The starting design is an antibody Fv, a paired heavy-chain and light-chain variable domain, seated against a loop and neighbouring helices of the Rho GTPase-activating protein gacY from Dictyostelium discoideum. Every statement about binding here comes from a prediction, and the structures too are computed rather than measured.

Target sequence: APLEDVINRPDNPGEIPVLFEKGIAYLSRRGLQVEGLFRLSGANSQIKSLRQGFDQGEDVDLEDVEDVHTVAGLLKLYLRELPSPLFPFDLYSSFIEISKGEQTKPQKVESLKLLLSLLPPANKALSKHLFKFLGKVIENSSVNKMNSVNLSIVFAPNLLKDKEGNVMDAVADAQFVNQVVQLILDNINILF

Starting design: VH: QVQLVQSGAEVKKPGSSVKVSCKASGGTFSDYAMNWVRQAPGQGLEWIGQIIPIFGTANYNAKFQGRVTITVDKSTTTAYMELSSLRSEDTAVYFCARGPYYDFWSGYFDYWGQGTTVTVSS VL: DIQMTQSPSSLSASVGDRVTITCKASQDISSYVAWYQQKPGKAPKFLIYAASSLQSGVPDRFSGSGSGTDFTLTISSLQPEDFATYFCQQYDSYPYTFGQGTKLEIK

Modelled complex:
Amino acid sequence: APLEDVINRPDNPGEIPVLFEKGIAYLSRRGLQVEGLFRLSGANSQIKSLRQGFDQGEDVDLEDVEDVHTVAGLLKLYLRELPSPLFPFDLYSSFIEISKGEQTKPQKVESLKLLLSLLPPANKALSKHLFKFLGKVIENSSVNKMNSVNLSIVFAPNLLKDKEGNVMDAVADAQFVNQVVQLILDNINILF
Amino acid sequence: QVQLVQSGAEVKKPGSSVKVSCKASGGTFSDYAMNWVRQAPGQGLEWIGQIIPIFGTANYNAKFQGRVTITVDKSTTTAYMELSSLRSEDTAVYFCARGPYYDFWSGYFDYWGQGTTVTVSS
Amino acid sequence: DIQMTQSPSSLSASVGDRVTITCKASQDISSYVAWYQQKPGKAPKFLIYAASSLQSGVPDRFSGSGSGTDFTLTISSLQPEDFATYFCQQYDSYPYTFGQGTKLEIK
Repeated sequence: APLEDVINRPDNPGEIPVLFEKGIAYLSRRGLQVEGLFRLSGANSQIKSLRQGFDQGEDVDLEDVEDVHTVAGLLKLYLRELPSPLFPFDLYSSFIEISKGEQTKPQKVESLKLLLSLLPPANKALSKHLFKFLGKVIENSSVNKMNSVNLSIVFAPNLLKDKEGNVMDAVADAQFVNQVVQLILDNINILF
Repeated sequence: QVQLVQSGAEVKKPGSSVKVSCKASGGTFSDYAMNWVRQAPGQGLEWIGQIIPIFGTANYNAKFQGRVTITVDKSTTTAYMELSSLRSEDTAVYFCARGPYYDFWSGYFDYWGQGTTVTVSS
Repeated sequence: DIQMTQSPSSLSASVGDRVTITCKASQDISSYVAWYQQKPGKAPKFLIYAASSLQSGVPDRFSGSGSGTDFTLTISSLQPEDFATYFCQQYDSYPYTFGQGTKLEIK
């Protein structure tokens, strides 16, 4: 379902999907010190089952999930399966041009600030919650081994994609997609 | 066509180490996980661990933790598995095997190397 | 660790026979099972993923089924090239584990 539709459901009282709210809360308590958070795989069957529970509007309780990587995987799966990516299709070229451009990093950050302000309200709210949490993951990178480079590799394909993309275009753009997400991760306090 | 070509057979003494290579050609090296699987004579298959080349970090079966190191050289599209403190029960054919790397629904091995026989004997 | 138990350990069959090999997981793994064929001295050959999805190039006589804990590989009409050892593998969670194998021999 589209992000805007999810946040307007009666069973979703906050400004972001309840799946994300509960997932971030869980990972804030139990995941920040876990090596390979977001990189290592969780249990595929449990991720699928949890996702289905949230999709059906069930009151899913993540506190019984032992495997931290399963909850991290749930968040990634949600982003991957959005009908329109968190960073929407119509902004893809604009994001990519920032990473390709010859501007200085401060100039690119200013361009990112403007571009992020163009996100739809639901996308903007979810982006803020997600990236503020990822900032906490980065702060703990000496233990969890997940710095901005590693997180950009994990999250870039889940956050933005070319609507018309094929395998060859995806390969050609991959470094630029990773780079622009890394730039966001390196400047969370300025951008959110 | 995807091919995985492994280094040749090794004969080792107990207590030593072995390093097996696996060179990948065809396809995109960064789009998959490279796994190592072994098969003792007359026995089944045992997963040792994997490396996902884009991250450059490895994940190991706990049974081998502390004795195995899996690495990758992206410039030569070659993965390596080094097993230390060898014992006679480490005698096996060692396979590299790849599968697509996606965050989800992956973990099967669609292409396999030819295998490298490692014999540990005194 | 998720244990995968195959049965039978071996069986004898003739060309043209229908053969069924089963694989049981020690816990619910949904459909995250792959099947492989291995001939003596060779690497395993990938046949099936997701319990029932046939890899491109694998003959239609191979089929897989199952969900949860019980999985089946079926060969509908054996050919001479099908005599081999067959392995199931779970990929629900780490560590990935294999069944012990089923050796299919010519009668």

Numbering runs sequentially along each chain and follows no antibody scheme. Heavy-chain CDR-H3 supplies large aromatic side chains: Phe104 lies against target Ile47, Gly73, Lys76 and Leu77, and Trp105 against target Asn44, Lys48 and Leu77. Beside them, heavy-chain Asp103 forms a salt bridge with target Lys76. Heavy-chain CDR-H2 covers a patch around target Ile153 and reaches Arg39 and Leu40 in the target's loop. The light chain follows that loop into the next helix, hydrogen bonding to target Asn44 and Ser45.

Each mutant is built from the best design so far, the incumbent, and compared with it.

## Mutant 1: heavy-chain Y108A and Y111I

Two CDR-H3 tyrosines give way to alanine and isoleucine. Neither Tyr108 nor Tyr111 is in steady contact with the target. This variant is predicted to be a much weaker binder than the starting design, which remains the incumbent.

The pose shifts. Heavy-chain Ala108 grazes target Met168 and heavy-chain Pro100 settles against it, while contacts with target Leu40 and Ser41 are lost, as is that of heavy-chain Trp105 with target Leu77. One or both tyrosines may support the shape of the binding site, but their effects cannot be separated here.

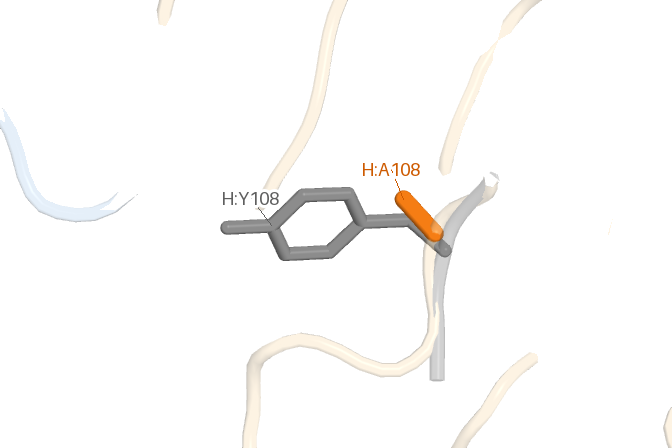
Heavy-chain Y108A, with the old binder laid onto the new pose, the old side chain gray and the new one orange; target residues, blue in close-ups, are too distant to appear. Only one of the repeated predictions is pictured each time, with dashes for its possible hydrogen bonds; some don't hold up in repeat predictions, and the text doesn't count them.

## Mutant 2: heavy-chain Y108S

Tyr108, which has no lasting contact with the target, now changes alone, to serine. In the prediction, this seems to hurt binding, and the mutation is dropped.

Ser108 makes no steady contact either. Elsewhere, heavy-chain Asn59 leaves target Leu40 and heavy-chain Thr57 rests against target Arg39. Direct contacts do not explain the loss. A reasonable inference is that the aromatic ring helps to hold CDR-H3 in shape.

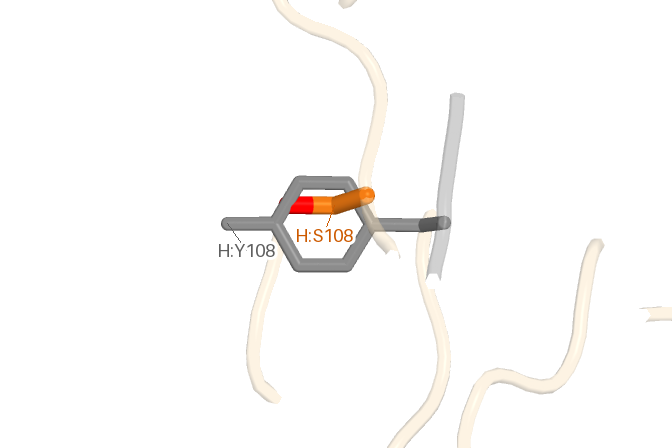
Heavy-chain Y108S, with no target residue near enough to be drawn.

## Mutant 3: heavy-chain F104W and W105Q

One aromatic grows and the other becomes a polar amide. Phe104 touches target Ile47, Gly73, Lys76 and Leu77, while Trp105 touches target Asn44, Lys48 and Leu77. The modelled complex is likely looser than the incumbent's, so neither mutation is kept.

Trp104 lies against target Leu77 and Arg80, and Gln105 finds no stable partner. A new hydrogen bond from light-chain Ser30 to target Lys48 evidently does not compensate. The pair probably buries less of the nonpolar surface on these helices, though either mutation could be responsible.

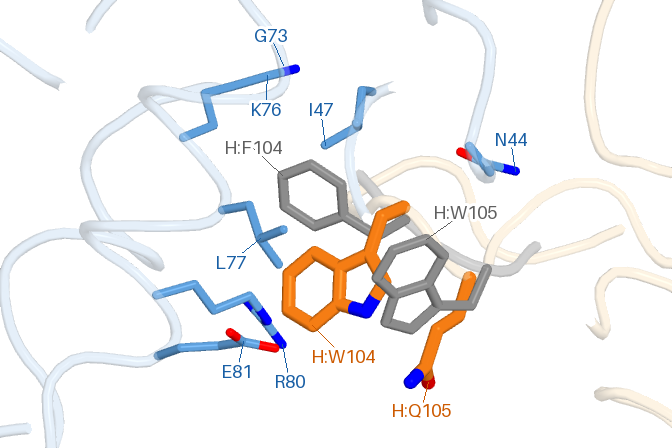
Heavy-chain F104W and W105Q, with target Asn44, Ile47, Gly73, Lys76, Leu77, Arg80 and Glu81.

## Mutant 4: heavy-chain S106T

Ser106 only brushes target Asn44, and threonine adds a methyl group to it. With this mutation in place, the binder is expected to bind the target better. S106T is carried forward in the new incumbent.

Thr106 makes a backbone hydrogen bond to target Asn44, and heavy-chain Asp103 gains a salt bridge with target Arg80. Threonine branches at its beta carbon, which restricts the conformations open to it. It may therefore steady the loop in a shape that favors these contacts.

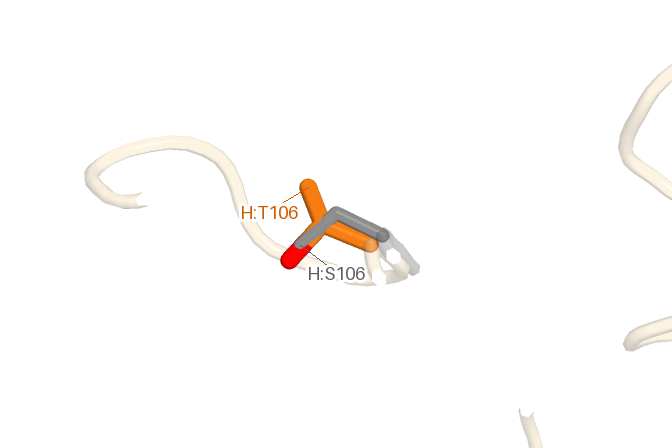
Heavy-chain S106T, with no target residue within drawing range.

## Mutant 5: heavy-chain I52D and T106S

Ile52 in CDR-H2, which has no steady target contact, becomes an acid. Thr106, hydrogen bonded to target Asn44, returns to serine. Predicted binding stays about level, and the incumbent stands.

Asp52 lies against target Arg39 and forms a salt bridge with it, while Ser106 loses the hydrogen bond and just reaches target Arg80. The new charge pair may offset the loss of threonine. The pose is different, however, so that reading is tentative.

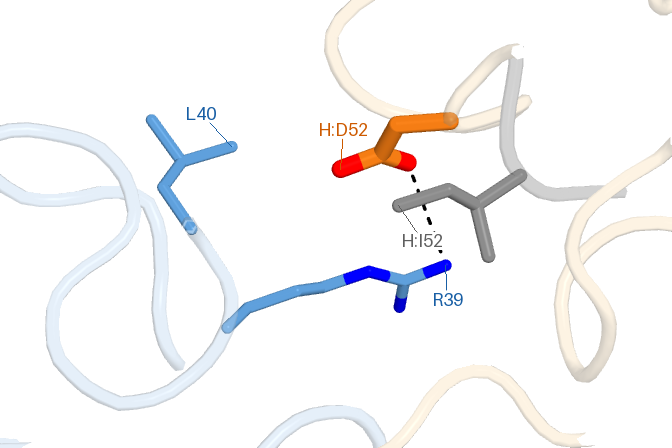
Heavy-chain I52D beside target Arg39 and Leu40.

## Mutant 6: heavy-chain W105E and T106S

In the incumbent, Trp105 spans target Asn44, Ile47, Lys48 and Leu77, and Thr106 bonds to target Asn44. They become glutamate and serine. The computed comparison gives the advantage to the incumbent.

Both new residues merely graze target Asn44, and the salt bridge from heavy-chain Asp103 to target Arg80 disappears. Glutamate forms no charge pair with target Lys48 and cannot cover nonpolar side chains as an indole ring does. Its own cost is uncertain, since T106S already undoes a gain.

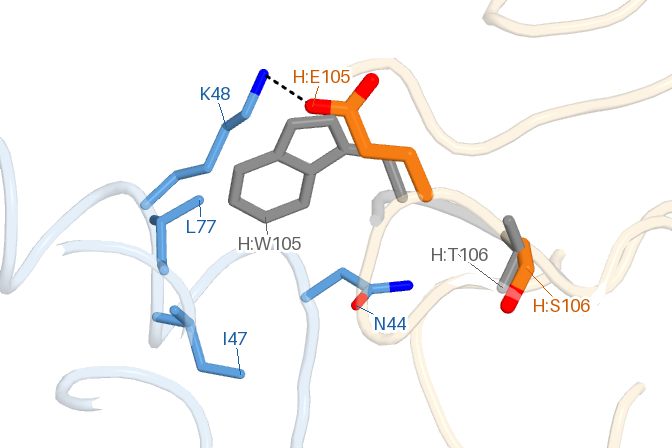
Heavy-chain W105E and T106S, with target Asn44, Ile47, Lys48 and Leu77.

## Mutant 7: heavy-chain T106S and light-chain Y96W

Serine replaces heavy-chain Thr106, a partner of target Asn44, and tryptophan replaces light-chain Tyr96, which has no regular contact with the target. This variant is modelled as a weaker binder than the incumbent and is set aside.

Light-chain Trp96 gains no steady contact. On the heavy chain, position 106 loses its hydrogen bond, Asn59 leaves target Leu40, and Tyr101 loses a hydrogen bond to the backbone of target Arg39. The return to serine could account for the result alone, so we learn little about tryptophan here.

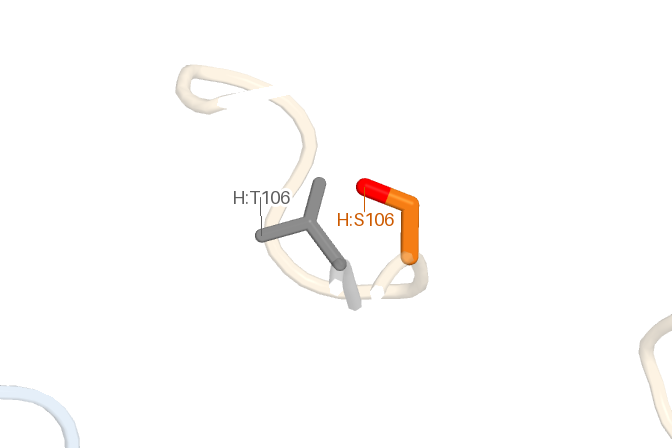
Heavy-chain T106S, with no target residue close enough to show.

## Mutant 8: heavy-chain T106S and Y108P

Thr106, with its bond to target Asn44, again becomes serine, and Tyr108, without a steady target partner, becomes proline. By the prediction, the pair seems to hurt binding severely. The incumbent is unchanged.

Ser106 only skims target Asn44, and Pro108 makes no lasting contact. Heavy-chain Trp105 trades target Lys48 for Arg80, and heavy-chain Tyr101 loses its bond to target Arg39. The drop exceeds what reversing S106T should cost. As with alanine and serine at position 108, removing the tyrosine plausibly deprives the loop of support.

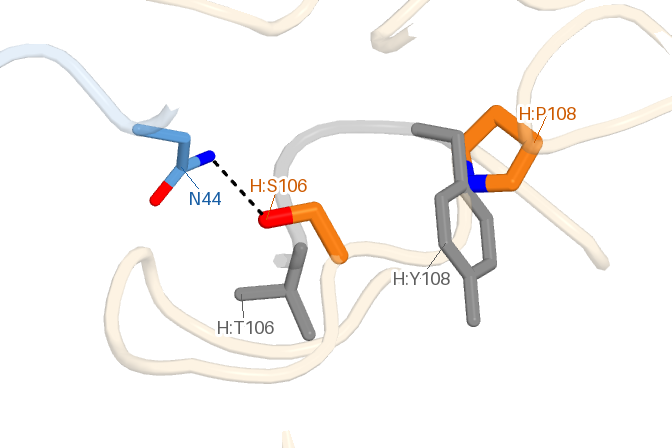
Heavy-chain T106S and Y108P, with target Asn44.

## Mutant 9: light-chain S30D

Ser30 in CDR-L1 rests against target Ser45, and aspartate puts a negative charge in its place. The predicted complex is likely tighter than the incumbent's. Light-chain S30D is carried forward alongside heavy-chain S106T.

Asp30 keeps the contact with target Ser45 and also meets target Lys48, forming a salt bridge. This charge pair is the likely source of the gain, because a short acid can complement the lysine while preserving the contact that serine makes.

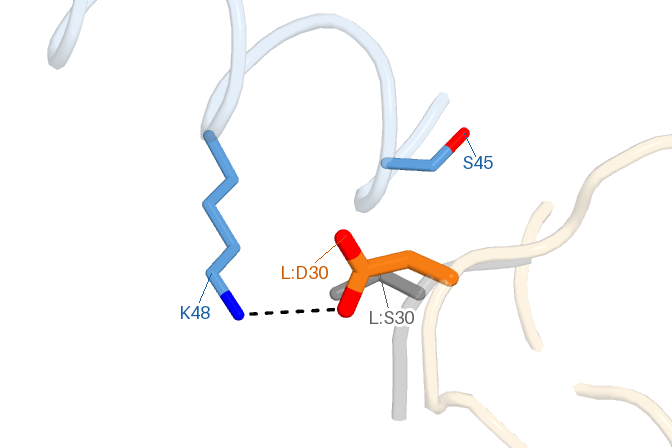
Light-chain S30D beside target Ser45 and Lys48.

## Mutant 10: heavy-chain T106S and light-chain D30E

Light-chain Asp30, which touches target Ser45 and pairs with target Lys48, is lengthened by a methylene group. Heavy-chain Thr106, bonded to target Asn44, reverts to serine. With both in place, the binder is expected to bind far worse, and the incumbent stays.

Light-chain Glu30 retains the same contacts, including the salt bridge. The heavy chain loses the backbone hydrogen bonds from position 106 to target Asn44 and from Tyr102 to target Arg80. Glutamate's extra flexibility might add to the cost of T106S, but the contacts do not clearly explain so large a drop.

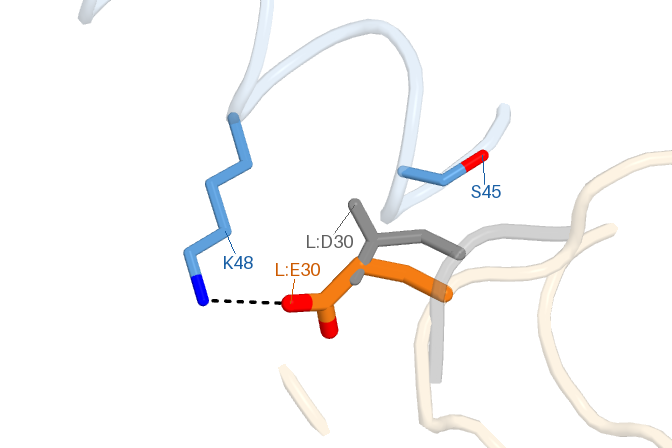
Light-chain D30E beside target Ser45 and Lys48.

## Mutant 11: heavy-chain N59Y and T106S, light-chain D30S

Heavy-chain Asn59, which lies against target Leu40, becomes tyrosine. Heavy-chain Thr106 and light-chain Asp30, partners of target Asn44 and Lys48 respectively, both return to serine. Computed binding falls sharply, and none of the mutations is kept.

Heavy-chain Tyr59 still touches target Leu40 and gains no new partner. The hydrogen bond and salt bridge at the reverted positions vanish, and heavy-chain Trp105 slips off target Ile47, among other losses. Undoing two gains may be explanation enough, which leaves the tyrosine's effect unresolved.

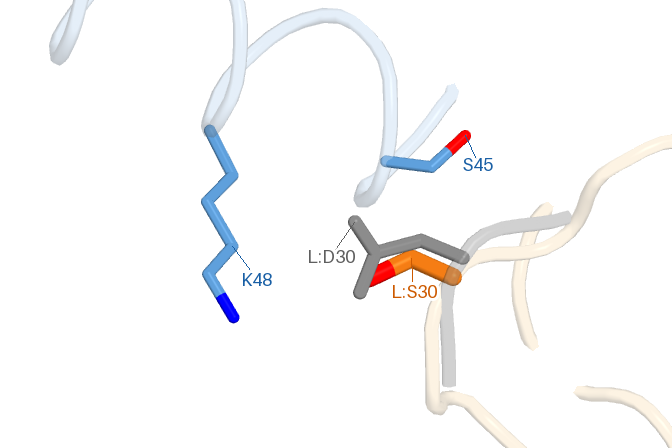
Light-chain D30S beside target Ser45 and Lys48.

## Mutant 12: light-chain S93R

Ser93 in CDR-L3 sits against target Ala43 and is replaced by the long, positively charged arginine. Against the incumbent, the predicted advantage goes to the mutant. S93R joins heavy-chain S106T and light-chain S30D.

Arg93 keeps the contact with target Ala43 and adds a hydrogen bond to target Ser45. No salt bridge appears, so the benefit probably comes from arginine's reach and its ability to donate hydrogen bonds.

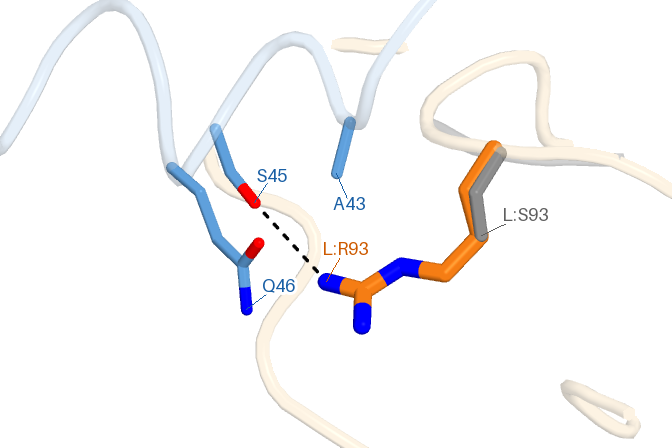
Light-chain S93R with target Ala43, Ser45 and Gln46.

## Mutant 13: heavy-chain T106S and light-chain R93S

Serine replaces both heavy-chain Thr106, bonded to target Asn44, and light-chain Arg93, which touches target Ala43 and bonds to target Ser45. The variant is predicted to be a weaker binder than the incumbent, which holds its place.

Both hydrogen bonds go. Heavy-chain Tyr101 also loses its bond to target Arg39, and heavy-chain Tyr102 leaves target Ile153. Heavy-chain Phe104 regains target Ile47 and Gly73, apparently without making up the difference. The result agrees with the gains seen when each residue is introduced alone.

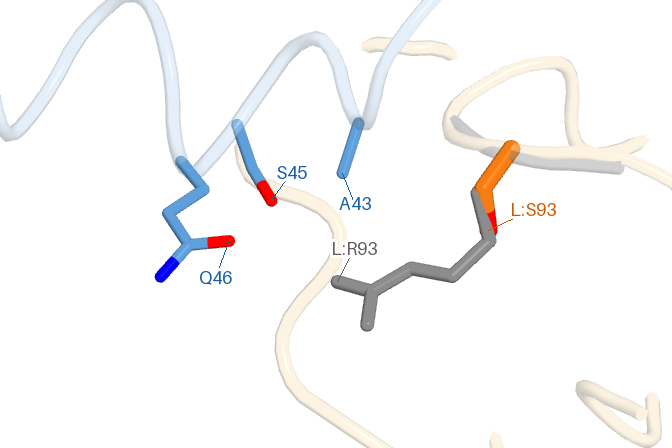
Light-chain R93S with target Ala43, Ser45 and Gln46.

## Mutant 14: heavy-chain F55Y and N59M

Phe55, nestled among target Arg39, Asn150, Ile153 and Val154, gains a hydroxyl group. Asn59, against target Leu40, becomes methionine. In the model, this seems to hurt binding greatly, and both mutations are dropped.

Met59 keeps target Leu40, but Tyr55 now lies against target Ile153 and Pro157. Nearby contacts rearrange: heavy-chain Ile54 moves from target Ile153 to Ala174, and heavy-chain Thr57 and Tyr101 lose their hydrogen bonds to target Arg39, although the backbone of heavy-chain Ala58 gains one. The hydroxyl may fit poorly where phenylalanine sits, but no mutant separates its effect from that of the methionine.

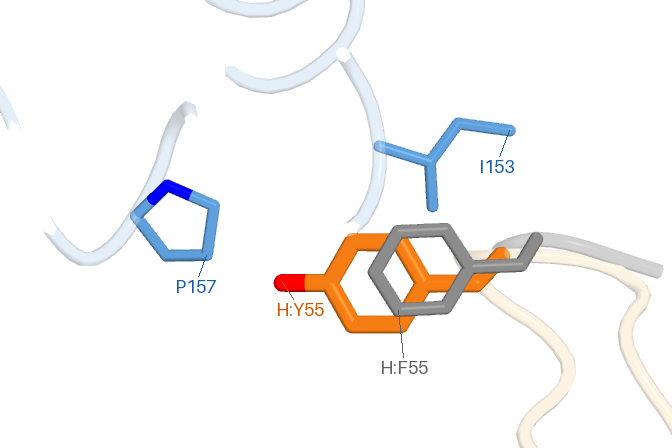
Heavy-chain F55Y with target Ile153 and Pro157, the old binder laid onto the new pose.

## Mutant 15: heavy-chain W105L, light-chain D30S and R93S

Leucine replaces heavy-chain Trp105, which covers target Asn44, Ile47, Lys48 and Leu77. Light-chain Asp30, paired with target Lys48, and light-chain Arg93, bonded to target Ser45, revert to serine. The computed complex is likely much looser, so the incumbent is retained.

Heavy-chain Leu105 reaches only target Asn44, and the light-chain serines make neither the salt bridge nor the hydrogen bond. Leucine is hydrophobic but appears too small to span the tryptophan's site. Its share of the loss cannot be separated from that of the reversions.

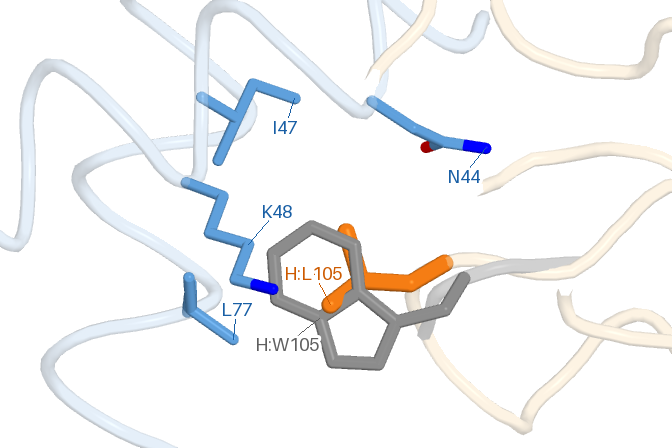
Heavy-chain W105L with target Asn44, Ile47, Lys48 and Leu77.

## The resulting design

The best design overall is mutant 12, carrying heavy-chain S106T and light-chain S30D and S93R. It is predicted to bind far better than the starting design, and its interface is modelled with confidence.

Final design: VH: QVQLVQSGAEVKKPGSSVKVSCKASGGTFSDYAMNWVRQAPGQGLEWIGQIIPIFGTANYNAKFQGRVTITVDKSTTTAYMELSSLRSEDTAVYFCARGPYYDFWTGYFDYWGQGTTVTVSS VL: DIQMTQSPSSLSASVGDRVTITCKASQDIDSYVAWYQQKPGKAPKFLIYAASSLQSGVPDRFSGSGSGTDFTLTISSLQPEDFATYFCQQYDRYPYTFGQGTKLEIK

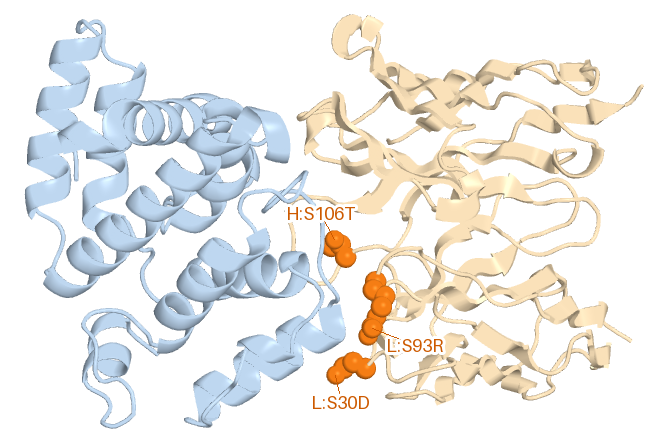
The whole final complex, with the target pale blue, the binder pale orange and the side chains that differ from the start as orange spheres.

The predictions favor a binder that meets the target's stretch from Ala43 to Lys48 with well-placed polar groups. That means threonine at heavy-chain 106 for a backbone bond to target Asn44, aspartate at light-chain 30 for target Lys48, and arginine at light-chain 93 for target Ser45. Each is supported by a single-mutation comparison. Light-chain Tyr32, Tyr91 and Asp92 engage the same stretch but are untested.

The nonpolar patches appear to suit the aromatics already present: heavy-chain Phe55 against target Ile153 and Val154, and heavy-chain Phe104 and Trp105 around target Leu77. Designs with tyrosine at heavy-chain 55, tryptophan at 104, or a smaller or polar residue at 105 are all predicted to bind worse, although each carries other mutations too. The predictions also argue against replacing heavy-chain Tyr108 with a small residue or proline, even though it makes no steady contact with the target.